A protein surface that mixes oily side chains with charged ones poses an awkward chemical problem. A binder has to shield the former from water without stranding the latter, which lose their water too. Here that surface was a largely helical site on a predicted transcriptional regulator from Rikenellaceae, possibly a single domain of the protein.

The target sequence: MNTKITELTRGEEEIMQILWRLGDAVVNDIIARTDEPHPKYTTVATFLKILENKGFVSHTAEGKSHRYFPLIGREEYARGVMSSMLSSYFDGSLAQLVSFFSRHENISAREMDEILEIMRNAKK

The starting design, a two-helix minibinder of 63 residues: SSARREFFRALKRLIRALLRFARFERSGRARSDPRERRRLKRAFLRAFADAFFAFLRWKRSLA

Folding the sequences together gives this model.
């Protein structure tokens, strides 16, 4: 068992991607980094509250507003949900992921076997 | 699509980073050069996260 980290919704993940790039931010900084049309202030604030309740972010006070920062790193998040994603899309098999990739790249059978053994061990 | 191409580029970089890290781990230098080991491991973990998020973008583009 790797982690208690749950997969985020699309909106929640977009907020986290911005925070991971910025390091910390107030709501308006986050809005400025979104694609048009920009979300409303209250929409972003609601996502941050949800993320805080999930343990993904915290904040410090900055005047009347909050400055948010991630508690869970980008790599930590990706690693924490990897097995769930592989289970959903590759029948829980790293071998199937690597096989899927090899249909689009020239990887030798020996390199494939090496990669599979390494990935299997790296999960530990 | 561009999302699909991004994913396969990211996956290729991940495979290369994994091979580099694993070959270093099996070398005689793995225990005597912890700075290089940490650098290679960090590069692998970053490549993994990149591929993971590229996969999510591609998955969402299919919806």
């Amino acid at each position: 068992m790797n982690t208690k980290i749950t997969e985020l919704t699309r909106g929640e993940e977009e907020i986290m991607q911005i925070l991971w790039r910025l390091g910390d931010a107030v709501v308006n900084d986050i809005i400025a980094r979104t694609d048009e049309p920009h979300p409303k202030y209250t929409t972003v604030a609601t996502f941050l509250k949800i993320l805080e309740n999930k343990g993904f972010v915290s904040h410090t006070a900055e005047g009347k507003s909050h400055r948010y920062f991630p508690l869970i790193g980008r790599e930590e998040y990706a690693r924490g949900v990897m097995s769930s994603m592989l289970s959903s899309y590759f029948d829980g098999s790293l071998a199937q992921l690597v096989s899927f990739f090899s249909r689009h790249e020239n990887i030798s059978a020996r390199e494939m076997d090496e990669i599979l053994e390494i990935m299997r061990n790296a999960k530990k | 699509s561009s999302a699909r191409r991004e994913f396969f580029r990211a996956l290729k970089r991940l495979i290369r980073a994994l091979l580099r890290f694993a070959r270093f781990e099996r070398s005689g230098r793995a225990r005597s050069d912890p700075r290089e080991r940490r650098r290679l491991k960090r590069a692998f973990l970053r490549a993994f996260a990149d591929a993971f998020f590229a996969f999510l973008r591609w998955k969402r583009s299919l919806a």

Every structure and change in binding below came from a computer model judging predicted interfaces, and none was measured. Each round made its swaps on the running best, initially the starting design, which the model could not place reliably on the target.

Round one tried Asp50Tyr, and the design ranked worse. This swap on the binder's second helix replaced a small acid with an aromatic ring, but neither version had a dependable pose to explain the drop.

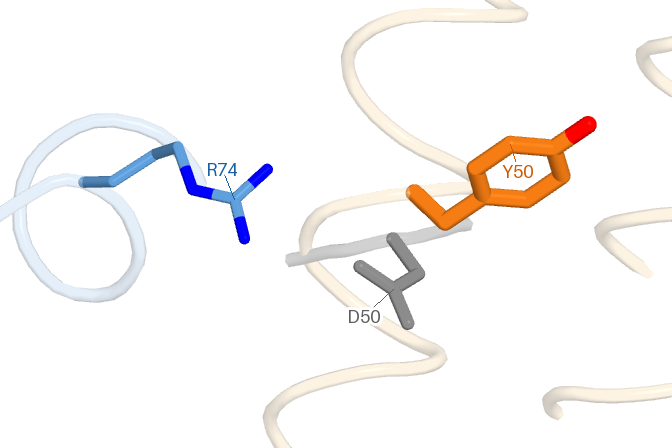
Asp50Tyr near target Arg74, with the old side chain gray, the new one orange and target residues blue. In every panel, a dashed line is a polar contact in that particular model; the text goes by what most predictions agree on, which may be fewer bonds.

For Phe52Leu+Phe55Glu, the predicted effect was negative. Two rings on the second helix gave way to a branched hydrocarbon and an acid. The binder's placement stayed uncertain, and neither swap could be singled out.

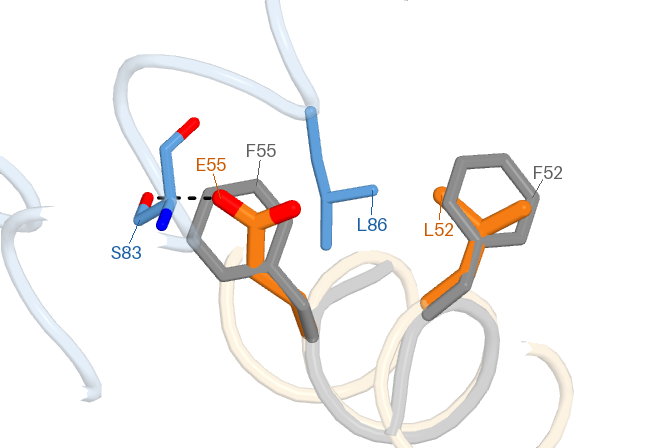
Phe52Leu+Phe55Glu near target Ser83 and Leu86, with the old binder laid onto the new pose.

Asp50Trp+Leu56Glu was predicted to bind more weakly. It put a bulky ring where an acid had been and an acid in place of a leucine, again without trustworthy contacts to interpret.

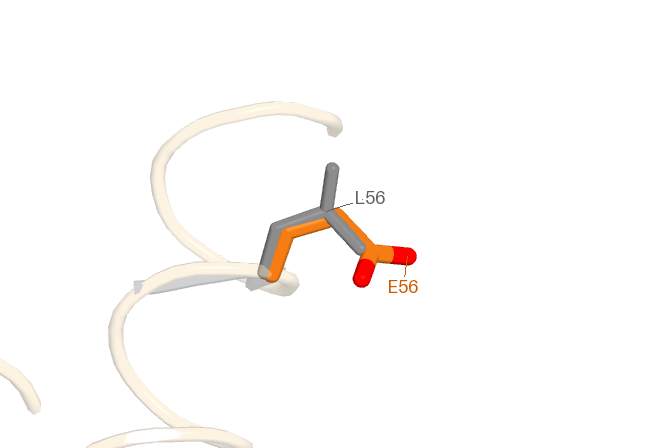
Leu56Glu, with the old binder overlaid on the new pose and no target residue close enough to draw.

With Phe52Val, the design ranked better and became the running best. It now had a credible pose, in which binder Val52 nestled against the target's Ala78, Val81 and Met82. A compact side chain plausibly let the helices come together where a ring had been too bulky.

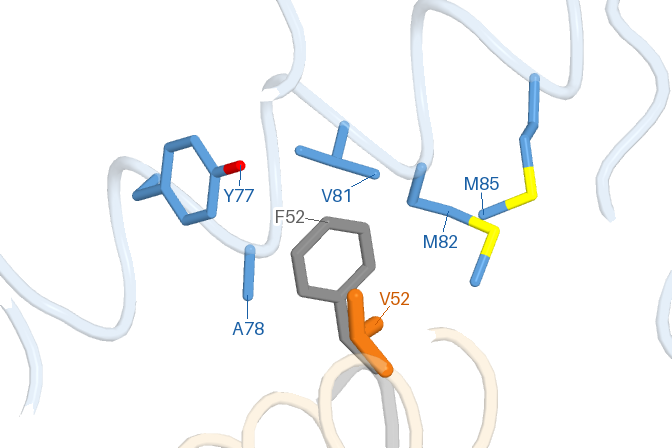
Phe52Val among target Tyr77, Ala78, Val81, Met82 and Met85.

Next door, Phe53Leu ranked far worse. The binder's ring had lain against target Glu13, Gln17, Trp20, Arg74 and Tyr77, and with leucine the pose became uncertain again. Hydrophobicity alone apparently could not replace a broad, flat face among those aromatic and long polar side chains. Phe53 stayed.

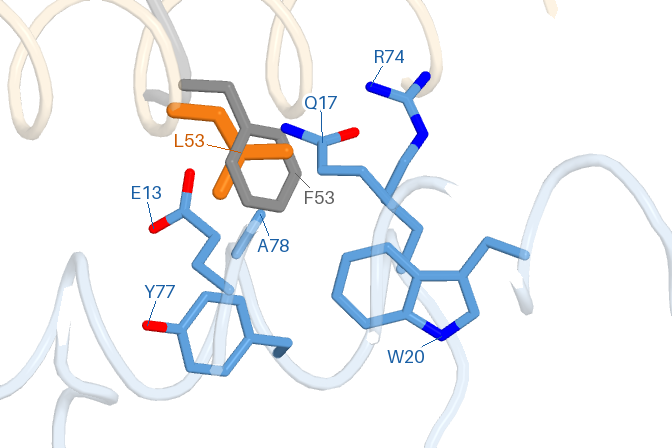
Phe53Leu beside target Glu13, Gln17, Trp20, Arg74 and Tyr77.

Leu56Arg was predicted to bind more tightly and was carried forward. Leucine had rested on target Val81, whereas arginine formed salt bridges with target Glu7 and Glu13 and a hydrogen bond to the backbone of target Leu8. A long, positive side chain seemed well matched to this acidic corner. Contacts shifted elsewhere too: binder Lys59 lost its own bridge to Glu7, while binder Phe8, Ile15 and Phe55 gained aromatic partners on the target.

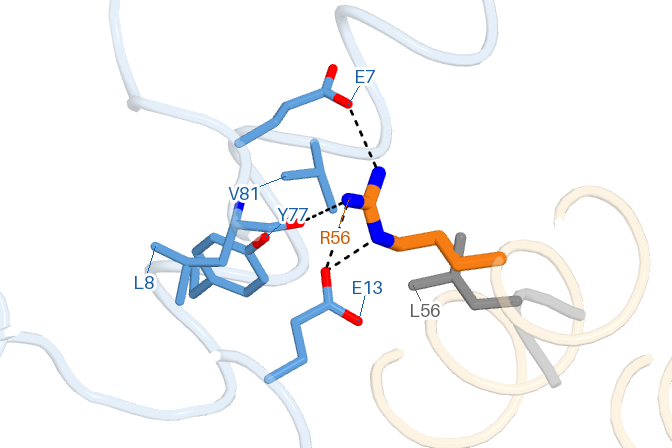
Leu56Arg with target Glu7, Leu8, Glu13, Tyr77 and Val81.

Phe48Gln+Arg60Trp had a positive predicted effect and became the running best. Binder Phe48 had covered target Ala78, Arg79 and Met82, but glutamine only grazed the latter two. At position 60, tryptophan lay against target Arg10 and Glu13, giving up arginine's salt bridge to Glu13 and its backbone hydrogen bond. Binder Val52 also regained contact with target Val81. Perhaps the bridge was dispensable with Arg56 already serving Glu13, though neither swap was tested alone.

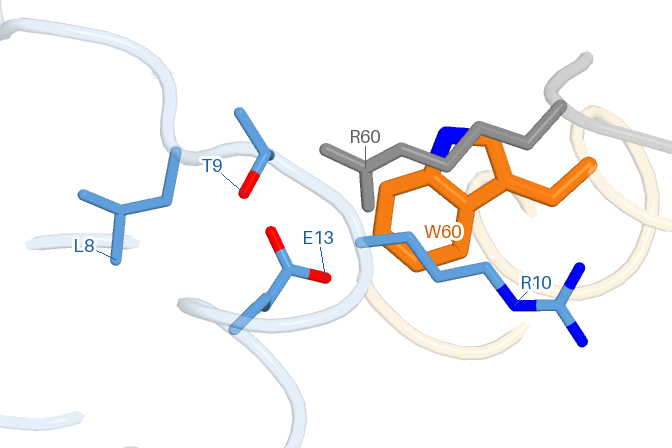
Arg60Trp alongside target Leu8, Thr9, Arg10 and Glu13.

Leu11Gly+Leu19Ile+Arg26Leu+Arg46Ile ranked about the same and was not kept. On the first helix, Gly11 surrendered most of the contact with target Phe101, Ile19 moved from target Glu111 to Ile115 and Ile118, and Leu26 dropped a salt bridge to target Glu114. Position 46, on the second helix, only brushed target Arg74 and Glu75 either way. Binder Phe7 and Phe8 picked up target Phe100, so gains and losses may have cancelled.

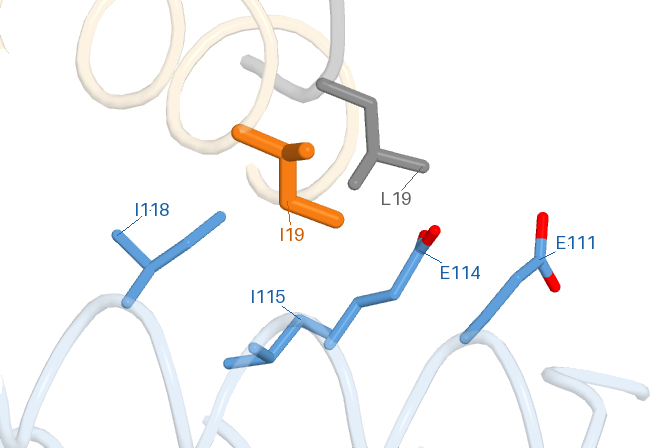
Leu19Ile near target Glu111, Glu114, Ile115 and Ile118.

Round nine combined Phe8Leu+Arg16Gln+Ala22Gly+Leu45Glu, ranked better and supplied the new running best. Binder Phe8 had merely skimmed target Phe101, while leucine settled against target Phe100 and His104. Position 16 had no lasting contact in either form, and position 22 stayed at the fringe of target Ile118. Binder Glu45 leaned on target Glu75, an unlikely partner given their like charges. Binder Phe7, Lys12 and Arg23 also gained contacts. Closer packing along the first helix was a reasonable explanation, but no single swap could claim it.

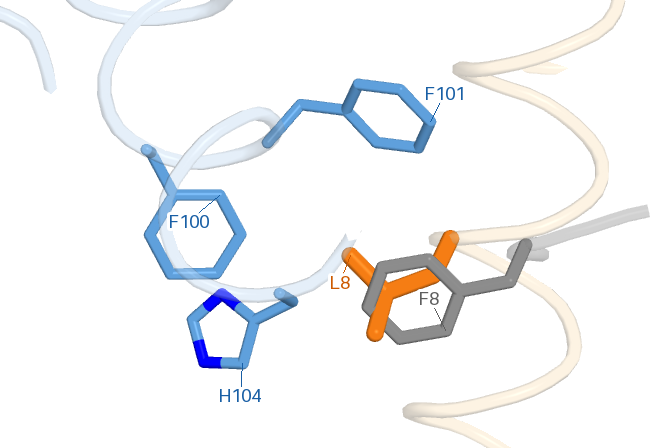
Phe8Leu against target Phe100, Phe101 and His104.

Phe53Thr was predicted to weaken binding and was discarded. Threonine made hydrogen bonds to target Gln17 and Arg74 but lost the ring's wide contact, including that with target Trp20 and Tyr77. As with leucine, a smaller side chain seemed unable to fill this space, even with polar bonds as compensation.

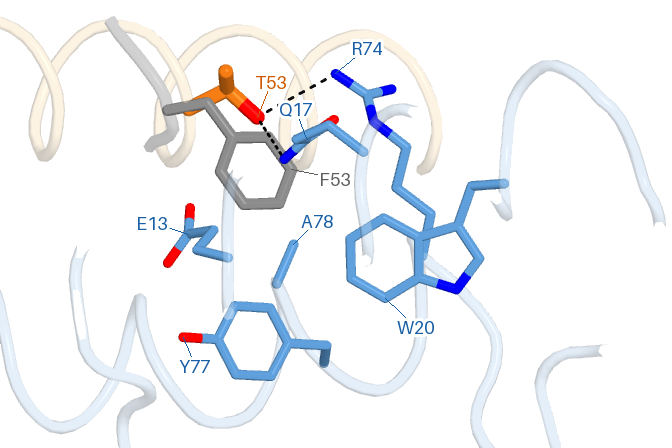
Phe53Thr among target Gln17, Trp20, Arg74 and Tyr77.

After Lys12Ile+Ile15Arg+Asp50Ala+Trp58Phe, the design ranked far worse, so the running best stood. Binder Lys12 had touched target Phe101, Ile15 had sat among target Val98, Phe101 and Ile115, and Trp58 had reached target Phe100. None of their replacements held a steady contact. Ala50 also gave up the salt bridge from binder Asp50 to target Arg74. Putting a charge into the oily setting of position 15 was a likely cost, but the blame could not be divided.

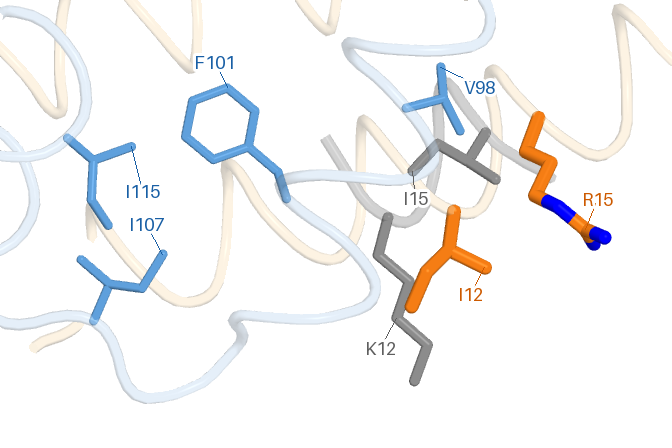
Ile15Arg and Lys12Ile near target Val98, Phe101, Ile107 and Ile115.

The model expected Leu11Gly+Arg37His+Phe44Tyr+Ala51Met to bind more tightly, and it took over as the running best. Binder Ala51 had made no lasting contact, but methionine reached target Met82, Met85 and Phe101. Gly11 relinquished leucine's hold on target Leu97 and most of Phe101, while positions 37 and 44 stayed off the interface. The flexible methionine may have filled hydrophobic space that the glycine opened. That remained an inference, although Leu11Gly had appeared earlier, in other company, without a net gain.

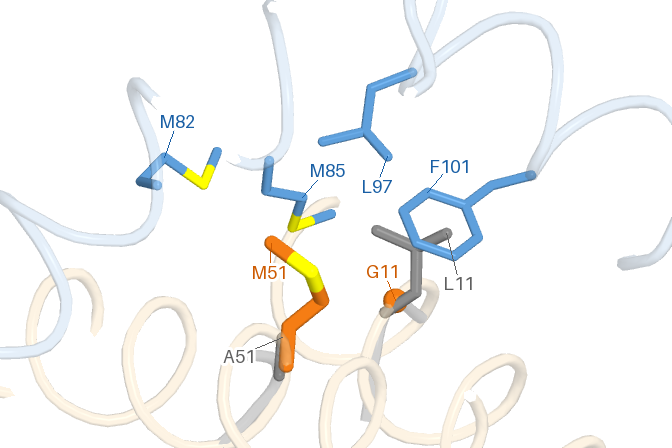
Ala51Met and Leu11Gly with target Met82, Met85, Leu97 and Phe101.

Leu19Gly left predicted binding essentially unchanged and was not adopted. Leucine's contacts with target Glu111, Glu114 and Ile115 vanished, while binder Lys59 gained a hydrogen bond to target Tyr89. The leucine, lying partly against acids, may have contributed little.

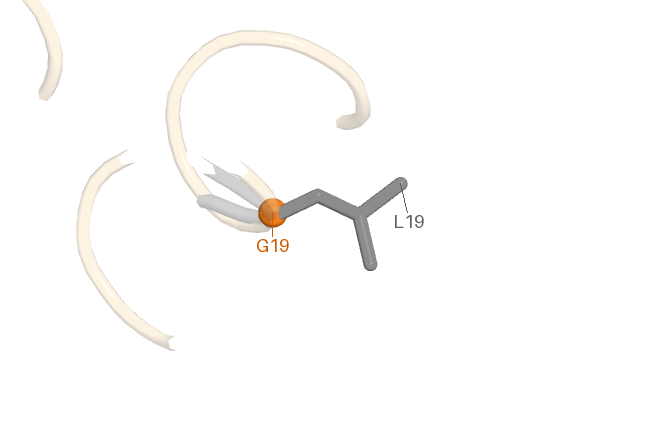
Leu19Gly, with the old binder superimposed on the new pose and no target residue near enough to show.

On its own, Arg26Leu ranked level with the running best, which stayed in place. It exchanged a salt bridge to target Glu114 for packing against target Ile118 and Asn121. The two kinds of contact appeared to be worth about the same here.

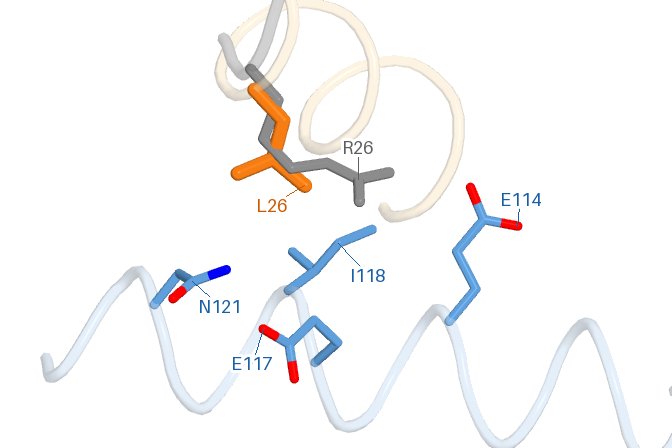
Arg26Leu near target Glu114, Glu117, Ile118 and Asn121.

Glu45Ala made no appreciable predicted difference and was set aside. Alanine touched target Glu75 as glutamate had, suggesting that the acid was not what made round nine an improvement.

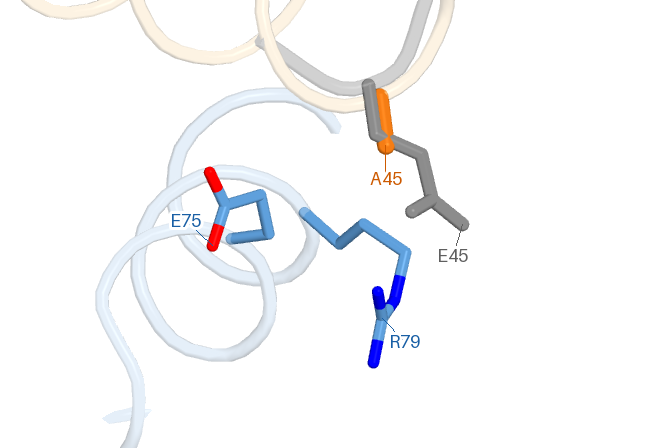
Glu45Ala beside target Glu75 and Arg79.

For Val52Ala, the predicted effect was negative. Alanine kept target Val81 but lost Ala78 and Met82, and binder Ala49 and Phe55 slipped away from target Glu75 and Phe90, respectively. If phenylalanine had been too large for this spot, alanine looked too small.

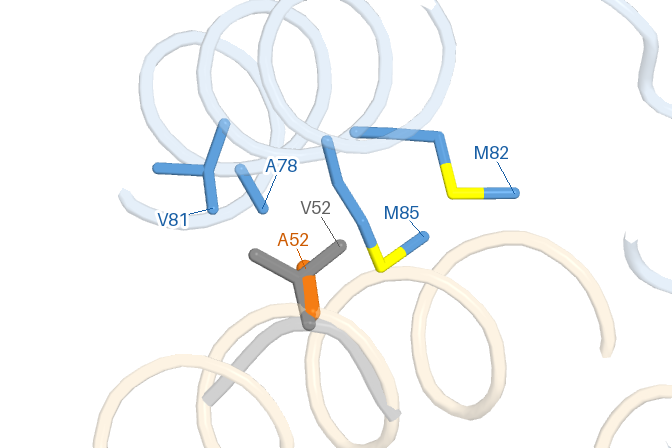
Val52Ala facing target Ala78, Val81, Met82 and Met85.

The best design overall was the one from round twelve, which ranked far better than the start and had a confidently predicted interface. It carried Phe52Val, Leu56Arg and the combined swaps of rounds seven, nine and twelve.

Its sequence: SSARREFLRAGKRLIQALLRFGRFERSGRARSDPREHRRLKRAYERAQADMVFAFRRWKWSLA

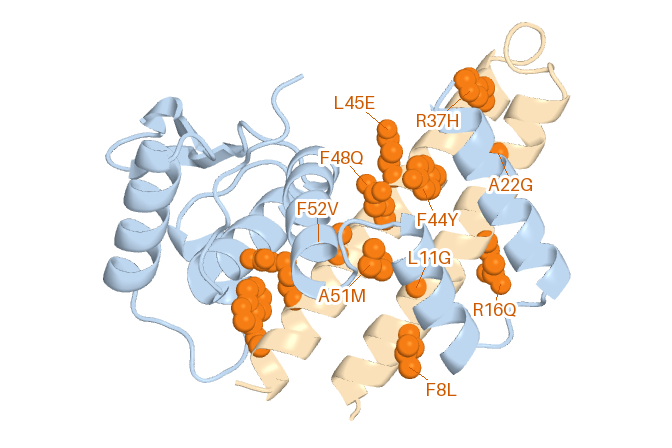
The final complex, with the target pale blue, the binder pale orange and side chains that differ from the start as orange spheres.

For this target, the predictions favored a closely fitted second helix. The clearest evidence supported valine at binder position 52 against target Ala78, Val81 and Met82, phenylalanine at 53 beside target Trp20 and Tyr77, and arginine at 56 toward target Glu7 and Glu13. Less certainly, since they changed only in groups, the predictions favored Asp50 facing target Arg74, Met51 reaching target Met82, Met85 and Phe101, and Trp60 over target Arg10 and Glu13. On the first helix, with the same caveat, hydrophobic Leu8 and Ile15 suited the patch around target Phe100, Phe101 and Ile115, with Gly11 perhaps leaving room for Met51.

Binder positions 19, 26 and 45 tolerated the changes tried. The predictions argued against shrinking Phe53, against either a ring or alanine at 52 and, more tentatively, against removing the acid at 50 or placing a charge at 15.